Designing a nanobody against the RelE toxin

The target was the mRNA-degrading endonuclease RelE of the RelBE toxin-antitoxin system from Bacillota.

Target sequence: MSYKIVLEKPAVKFLQKQPQAQRERLLRAIQGLPDNGDIKPMSGHSNLFRLRVGSYRVIYTIEGILLIVRVLTIGNRGDVYK

Starting nanobody, numbered sequentially along the chain: EVQLVESGGGLVQPGGSLRLSCAASGVTSSNYYMGWFRQAPGKGREFVATHDIKNGISRTNYADSVKGRFTISRDNAGNSVYLQMNSLRAEDTAVYYCLFRGESSEFRGLYFEYWGQGTQVTVSS

All structures and effects on binding described here were predicted by computer, and none was measured.

The first mutant was Phe107Leu + Tyr111Ile, both in CDR3. Phe107 had rested against the target's Leu7 and helical residues Leu15, Gln16, Arg23 and Leu27. Tyr111 had lain along the target strand from Lys4 to Val6, its backbone hydrogen bonded to Ile5 and Leu7. Predicted affinity fell, and no reliable binding pose emerged. The smaller side chains may have covered less hydrophobic surface. The starting design remained the current lead.

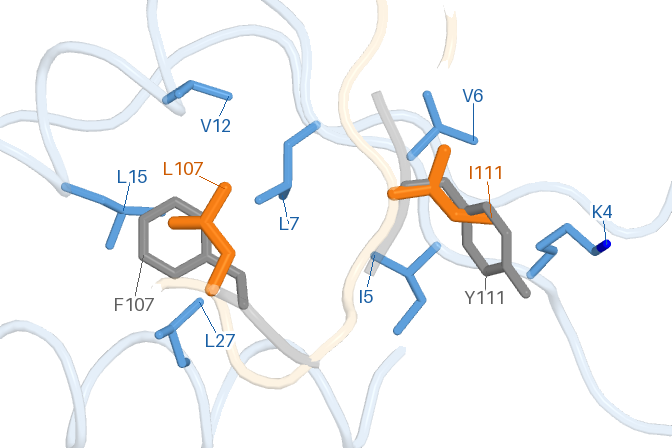
Phe107Leu + Tyr111Ile near target Lys4 to Leu7, Leu15 and Leu27, with old side chains gray, new ones orange and target residues blue. Each close-up shows one of several predicted models, with close polar atoms joined by dashes; the description keeps to bonds found in a majority of the models.

Phe107Leu + Tyr111Phe changed the same two contacts, this time keeping a ring beside the target strand. Predicted affinity was much lower than for the current lead, and the complex was uncertain. Since this mutant differed from the previous one only at 111, ring size alone seemed a poor explanation.

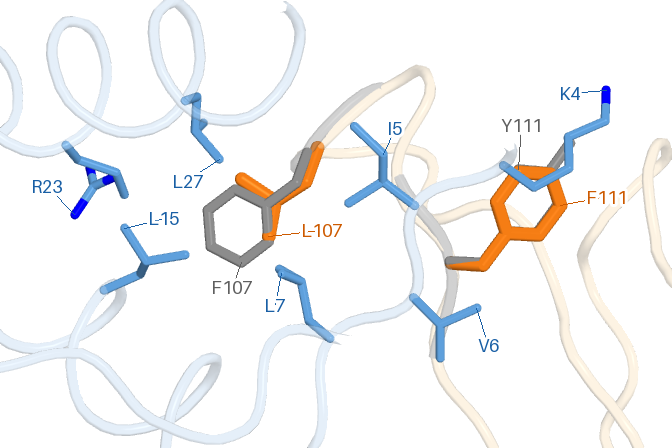
Phe107Leu + Tyr111Phe near target Lys4 to Leu7, Leu15 and Leu27.

Leu110Pro + Tyr111Phe paired the same tyrosine replacement with one at Leu110, which had touched the target's Ile5, Leu7 and Ile30. Predicted affinity fell sharply, with no dependable pose. Losing the tyrosine hydroxyl may have mattered, although the contacts showed no role for it.

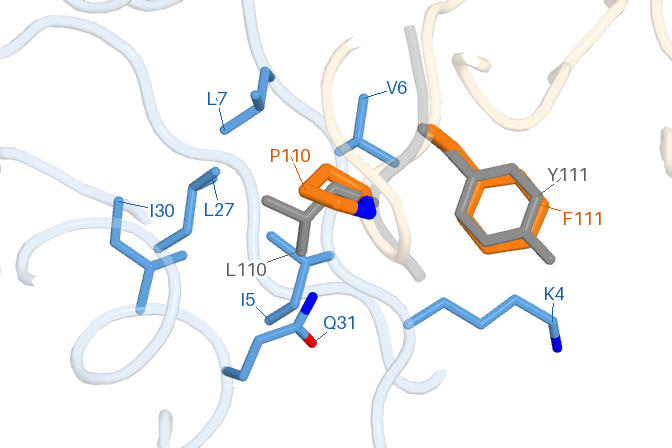
Leu110Pro + Tyr111Phe beside target Ile5, Leu7 and Ile30.

Phe107Val + Leu110Phe moved the aromatic ring between two residues that had both contacted target Leu7. The result was a large fall in predicted affinity and no credible complex. Keeping both positions hydrophobic was not enough, perhaps because shape also counted.

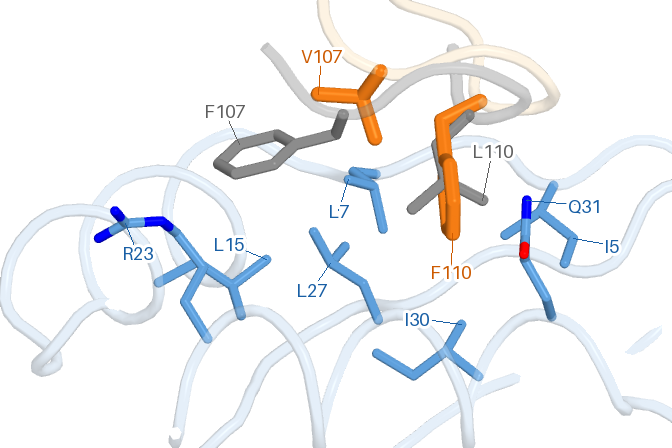
Phe107Val + Leu110Phe among target Ile5, Leu7, Leu15 and Leu27.

Tyr111Trp + Phe112Tyr enlarged the residue on the target strand and its neighbor, which had only grazed target Leu7. Predicted affinity was far lower, and the nanobody could not be placed reliably. Tryptophan may have fitted poorly along the strand.

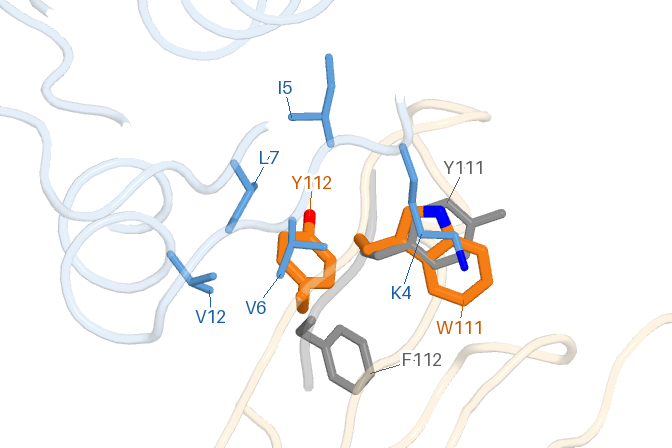
Tyr111Trp + Phe112Tyr near target Lys4 to Leu7 and Val12.

Arg108Ser + Tyr111Thr replaced the tyrosine along with Arg108, whose backbone had hydrogen bonded to target Gln31. Predicted affinity fell steeply, leaving the pose unresolved. Serine could in principle keep a backbone bond, so the tyrosine replacement was the likelier cause.

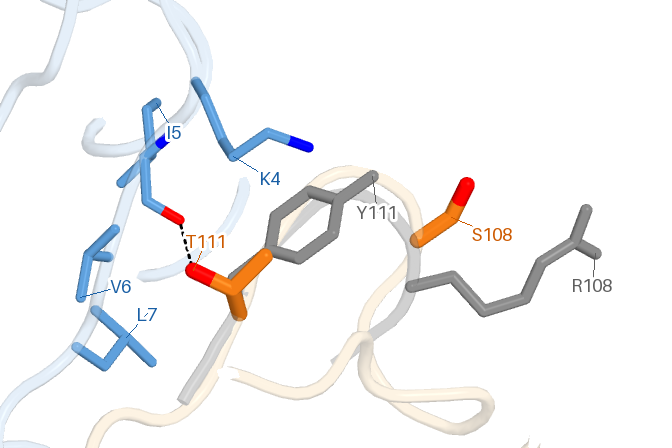
Arg108Ser + Tyr111Thr with target Lys4 to Leu7.

Glu106Asp + Leu110Glu + Tyr111Val altered both residues that had packed against target Ile5, plus Glu106, which had brushed target Gln16. Predicted affinity was much lower, with no trustworthy pose. Burying a carboxylate among hydrophobic residues would be costly, though the tyrosine was also gone.

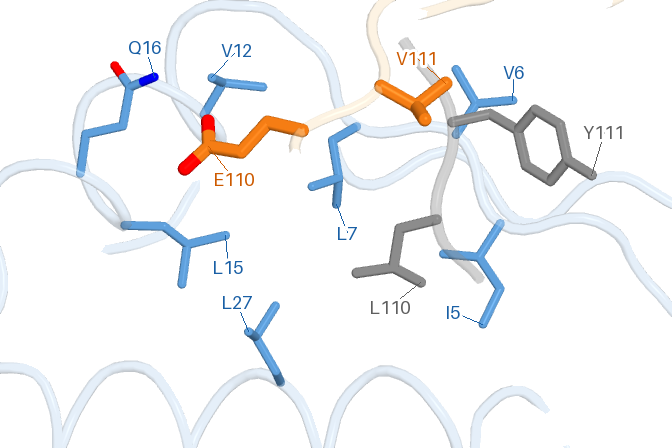
Leu110Glu and Tyr111Val, laid onto the earlier pose, near target Ile5, Val6 and Leu7.

Glu106Leu + Arg108Phe + Glu113Met made three charged residues hydrophobic. The first two had met the target's Gln16 and Gln31, while Glu113 had formed a salt bridge with target Arg70 and sat near the like-charged Glu8. A large fall in predicted affinity followed. Without a reliable pose, the cause was unclear.

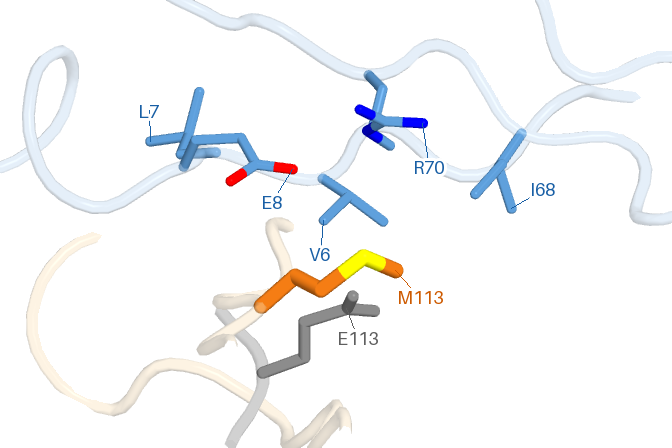
Glu113Met near target Val6, Glu8 and Arg70.

Lys54Tyr + Glu113Arg removed a CDR2 lysine that had sat near the target's Lys4 and reversed the charge facing target Arg70. Predicted affinity fell a long way, and no convincing complex formed. The two arginines may have repelled each other.

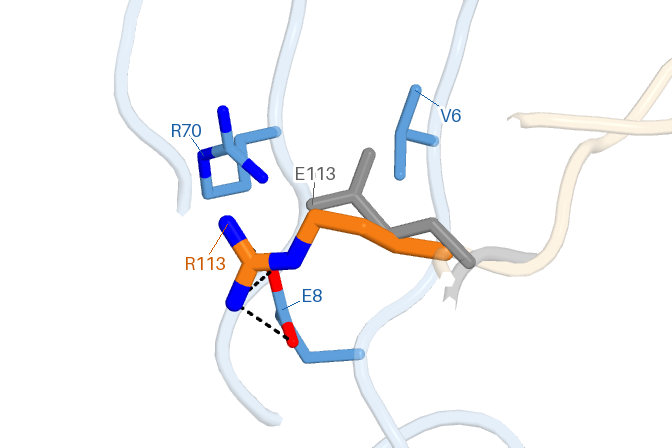
Glu113Arg beside target Val6, Glu8 and Arg70.

Arg101Gln + Tyr111His replaced the tyrosine on the strand and CDR3's Arg101, which had leaned on target Ile68 close to the positive Arg70. Predicted affinity was far lower and the pose uncertain. Any relief of repulsion may have been outweighed by losing the tyrosine. The starting design was still the current lead.

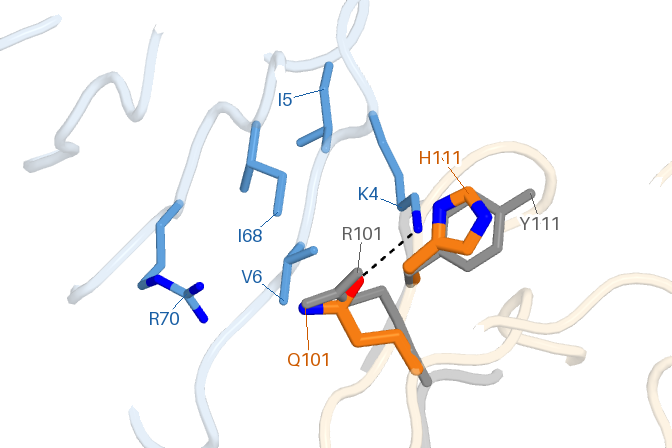
Arg101Gln + Tyr111His near target Lys4, Val6, Ile68 and Arg70.

Tyr33Glu + Phe107Ser changed a CDR1 residue that had hydrogen bonded to target Lys4, and took away the ring lying against the target's helices. Predicted affinity was essentially unchanged, and neither replacement was kept. Glu33 formed a salt bridge with Lys4, and Ser107 touched target Gln31. The binder's Gly109 gained a backbone bond to Ile5, while Leu110 traded Leu7 for Leu27. These contacts may have compensated for the missing ring.

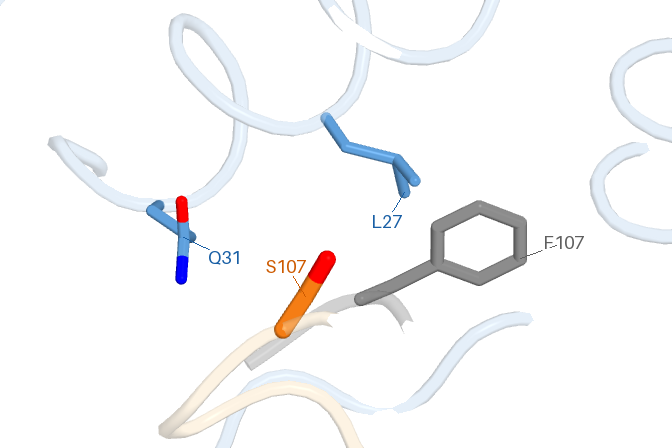
Phe107Ser near target Leu27 and Gln31, with the old binder laid onto the new pose.

Leu110Pro + Phe112Leu altered the leucine on target Ile5, Leu7 and Ile30 and the phenylalanine at the edge of Leu7. Predicted affinity held about level, and the current lead stayed. Pro110 contacted Ile5, Leu7 and Leu27, and Leu112 settled onto Leu7. The binder's Glu106 and Phe107 gained packing on Gln16 and Val12, respectively. Proline could therefore fit here, which cast suspicion on Tyr111Phe in the earlier pairing.

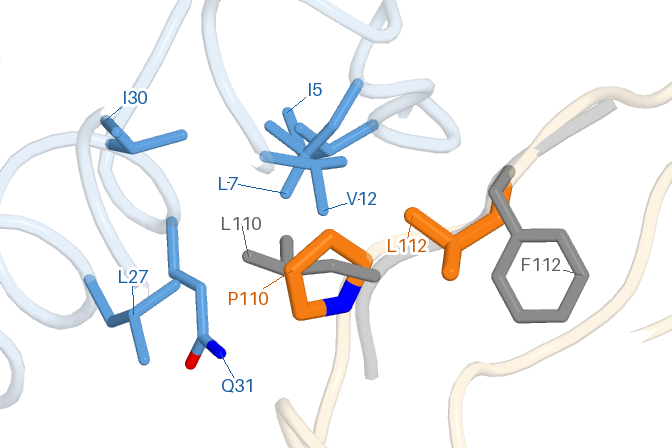
Leu110Pro + Phe112Leu among target Ile5, Leu7, Val12 and Leu27.

Phe107Tyr + Glu113Asp added a hydroxyl to the ring by target Leu15 and Leu27 and shortened the acid paired with target Arg70. Predicted affinity was lower, without a reliable pose. The hydroxyl may have been awkward to bury, or aspartate a poorer fit.

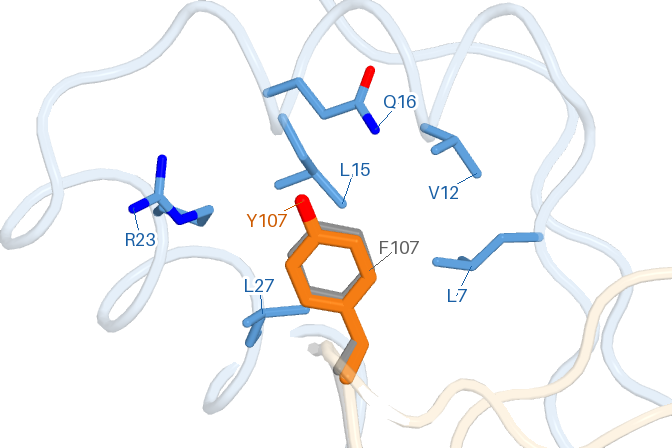
Phe107Tyr near target Leu7, Leu15, Arg23 and Leu27.

Glu106Pro + Phe107Gly replaced the glutamate skimming target Gln16 and the ring beside it on the helices. Predicted affinity fell heavily, and the complex was poorly defined. Adjacent proline and glycine may have reshaped the loop, with nothing offsetting the lost packing.

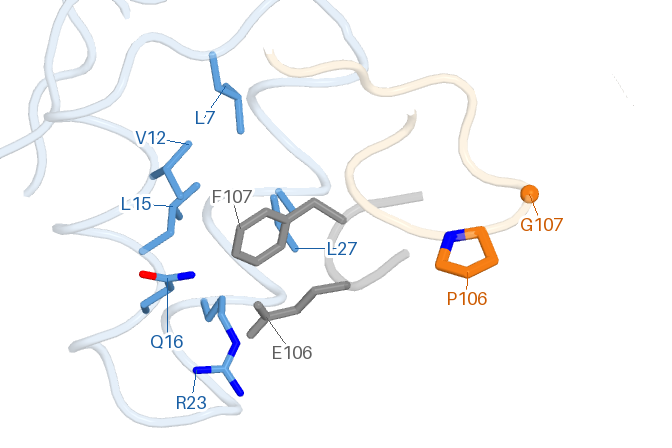
Glu106Pro + Phe107Gly, laid onto the earlier pose, near target Leu7, Leu15, Gln16 and Leu27.

In Tyr32Thr + Arg101Ile + Phe112Tyr, CDR1's Tyr32 had made no steady contact, Arg101 had lain on target Ile68 near Arg70, and Phe112 had grazed target Leu7. Predicted affinity rose greatly, and this mutant became the current lead. Ile101 packed against Val6 and Ile68, Tyr112 reached Val12, and Thr32 made no steady contact either. The binder's Tyr33 gained contacts with Ile68 and the Leu66 backbone, and its Lys54 bonded to Ser2. Exchanging a repelled charge for hydrophobic packing probably helped, but no replacement was tested alone.

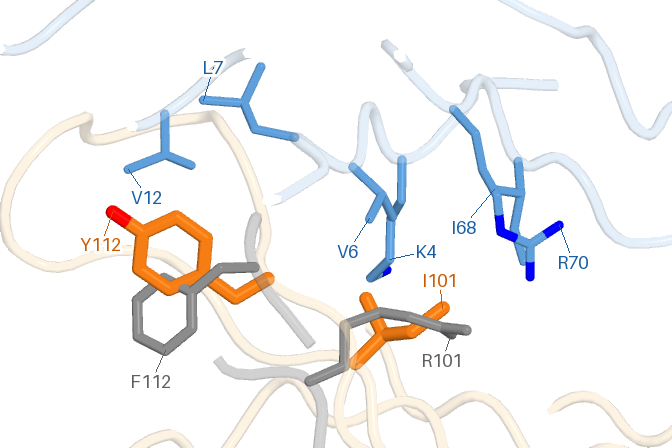
Arg101Ile and Phe112Tyr near target Val6, Val12, Ile68 and Arg70.

Arg108Gly + Glu113Leu, made on that new lead, changed the residue bonded to target Gln31 and the acid between target Glu8 and Arg70. Predicted affinity was higher, so both replacements joined the current lead. Gly108 kept the backbone bond, while Leu113 packed on Val6 and Arg70 and formed a backbone bond with Leu7. The binder's Phe37 gained contact with Glu63, and Thr50 and Asn61 with Leu66. Its Tyr33 and Lys54 lost their recent hydrogen bonds, and Asp52 lost a salt bridge to Lys4. Longer strand pairing and less repulsion from Glu8 plausibly outweighed the lost polar contacts, including the Arg70 salt bridge.

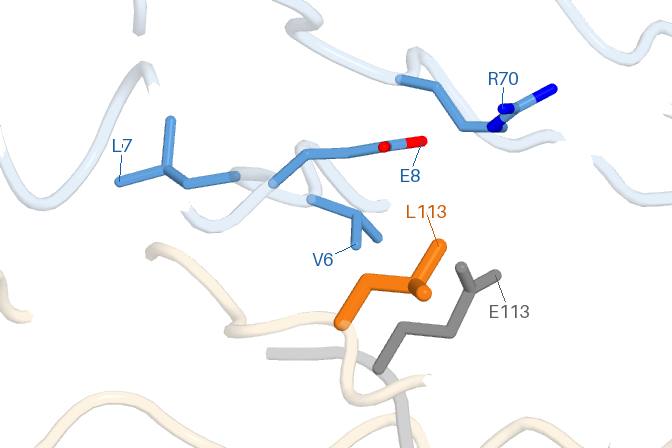
Glu113Leu beside target Val6, Leu7, Glu8 and Arg70.

Thr50Tyr + Tyr111Val enlarged a CDR2 residue resting on target Leu66 and shrank the tyrosine along Lys4 to Val6. Predicted affinity fell far below that of the current lead, and no dependable pose remained. Crowding at Leu66, lost packing on the strand, or both could have been responsible.

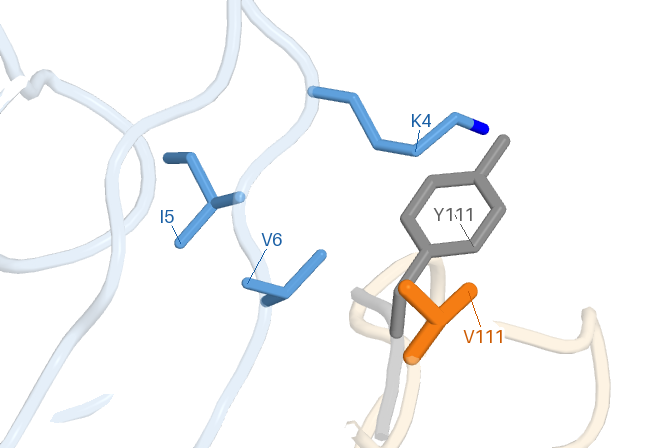
Tyr111Val beside target Lys4, Ile5 and Val6.

Ile101Leu + Leu110Ala changed the current lead's contacts with target Val6 and with Ile5 and Leu7, respectively. Predicted affinity was much lower, and the mutant was set aside. The nanobody adopted a different pose, with Leu101 only brushing Leu7 and Val12, and Ala110 lightly touching Val6 to Glu8 and Arg70. Weakened packing on the strand may have let it shift.

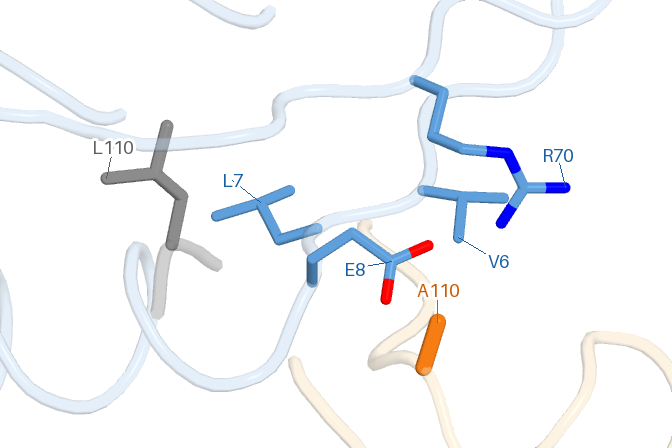
Leu110Ala near target Val6 to Glu8 and Arg70, with the old binder laid onto the new pose.

The best design carried Tyr32Thr + Arg101Ile + Arg108Gly + Phe112Tyr + Glu113Leu. Its predicted affinity was far higher than at the start, and its interface was modelled with confidence.

Final nanobody: EVQLVESGGGLVQPGGSLRLSCAASGVTSSNTYMGWFRQAPGKGREFVATHDIKNGISRTNYADSVKGRFTISRDNAGNSVYLQMNSLRAEDTAVYYCLFIGESSEFGGLYYLYWGQGTQVTVSS

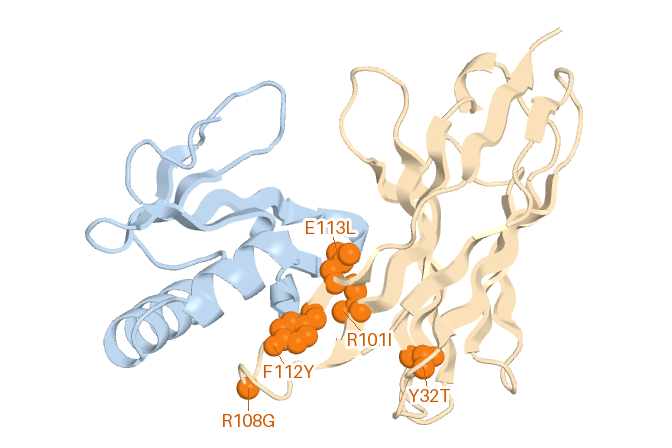
The final complex, with the target pale blue, the binder pale orange and side chains that differ from the start as orange spheres.

The predictions favored a CDR3 that paired with the target's Lys4 to Leu7 strand, through the backbones of binder residues 111 and 113, and covered the hydrophobic surface around it. Every mutant lacking Tyr111 had lower predicted affinity, although each carried another replacement. Phenylalanine suited 107 against the target helices, with serine tolerated alongside Tyr33Glu. Position 110 accepted leucine or, alongside Phe112Leu, proline, and 108 needed only its backbone to bond with target Gln31.

The favored combination also placed Ile101 and Leu113 on target Val6 and Tyr112 on Leu7 and Val12, while the binder's Phe37, Phe47, Thr50 and Asn61 surrounded target Leu66. The predictions argued against replacing Tyr111, putting an acid or alanine at 110, or facing target Arg70 with a positive charge, though all of these inferences came from combined replacements.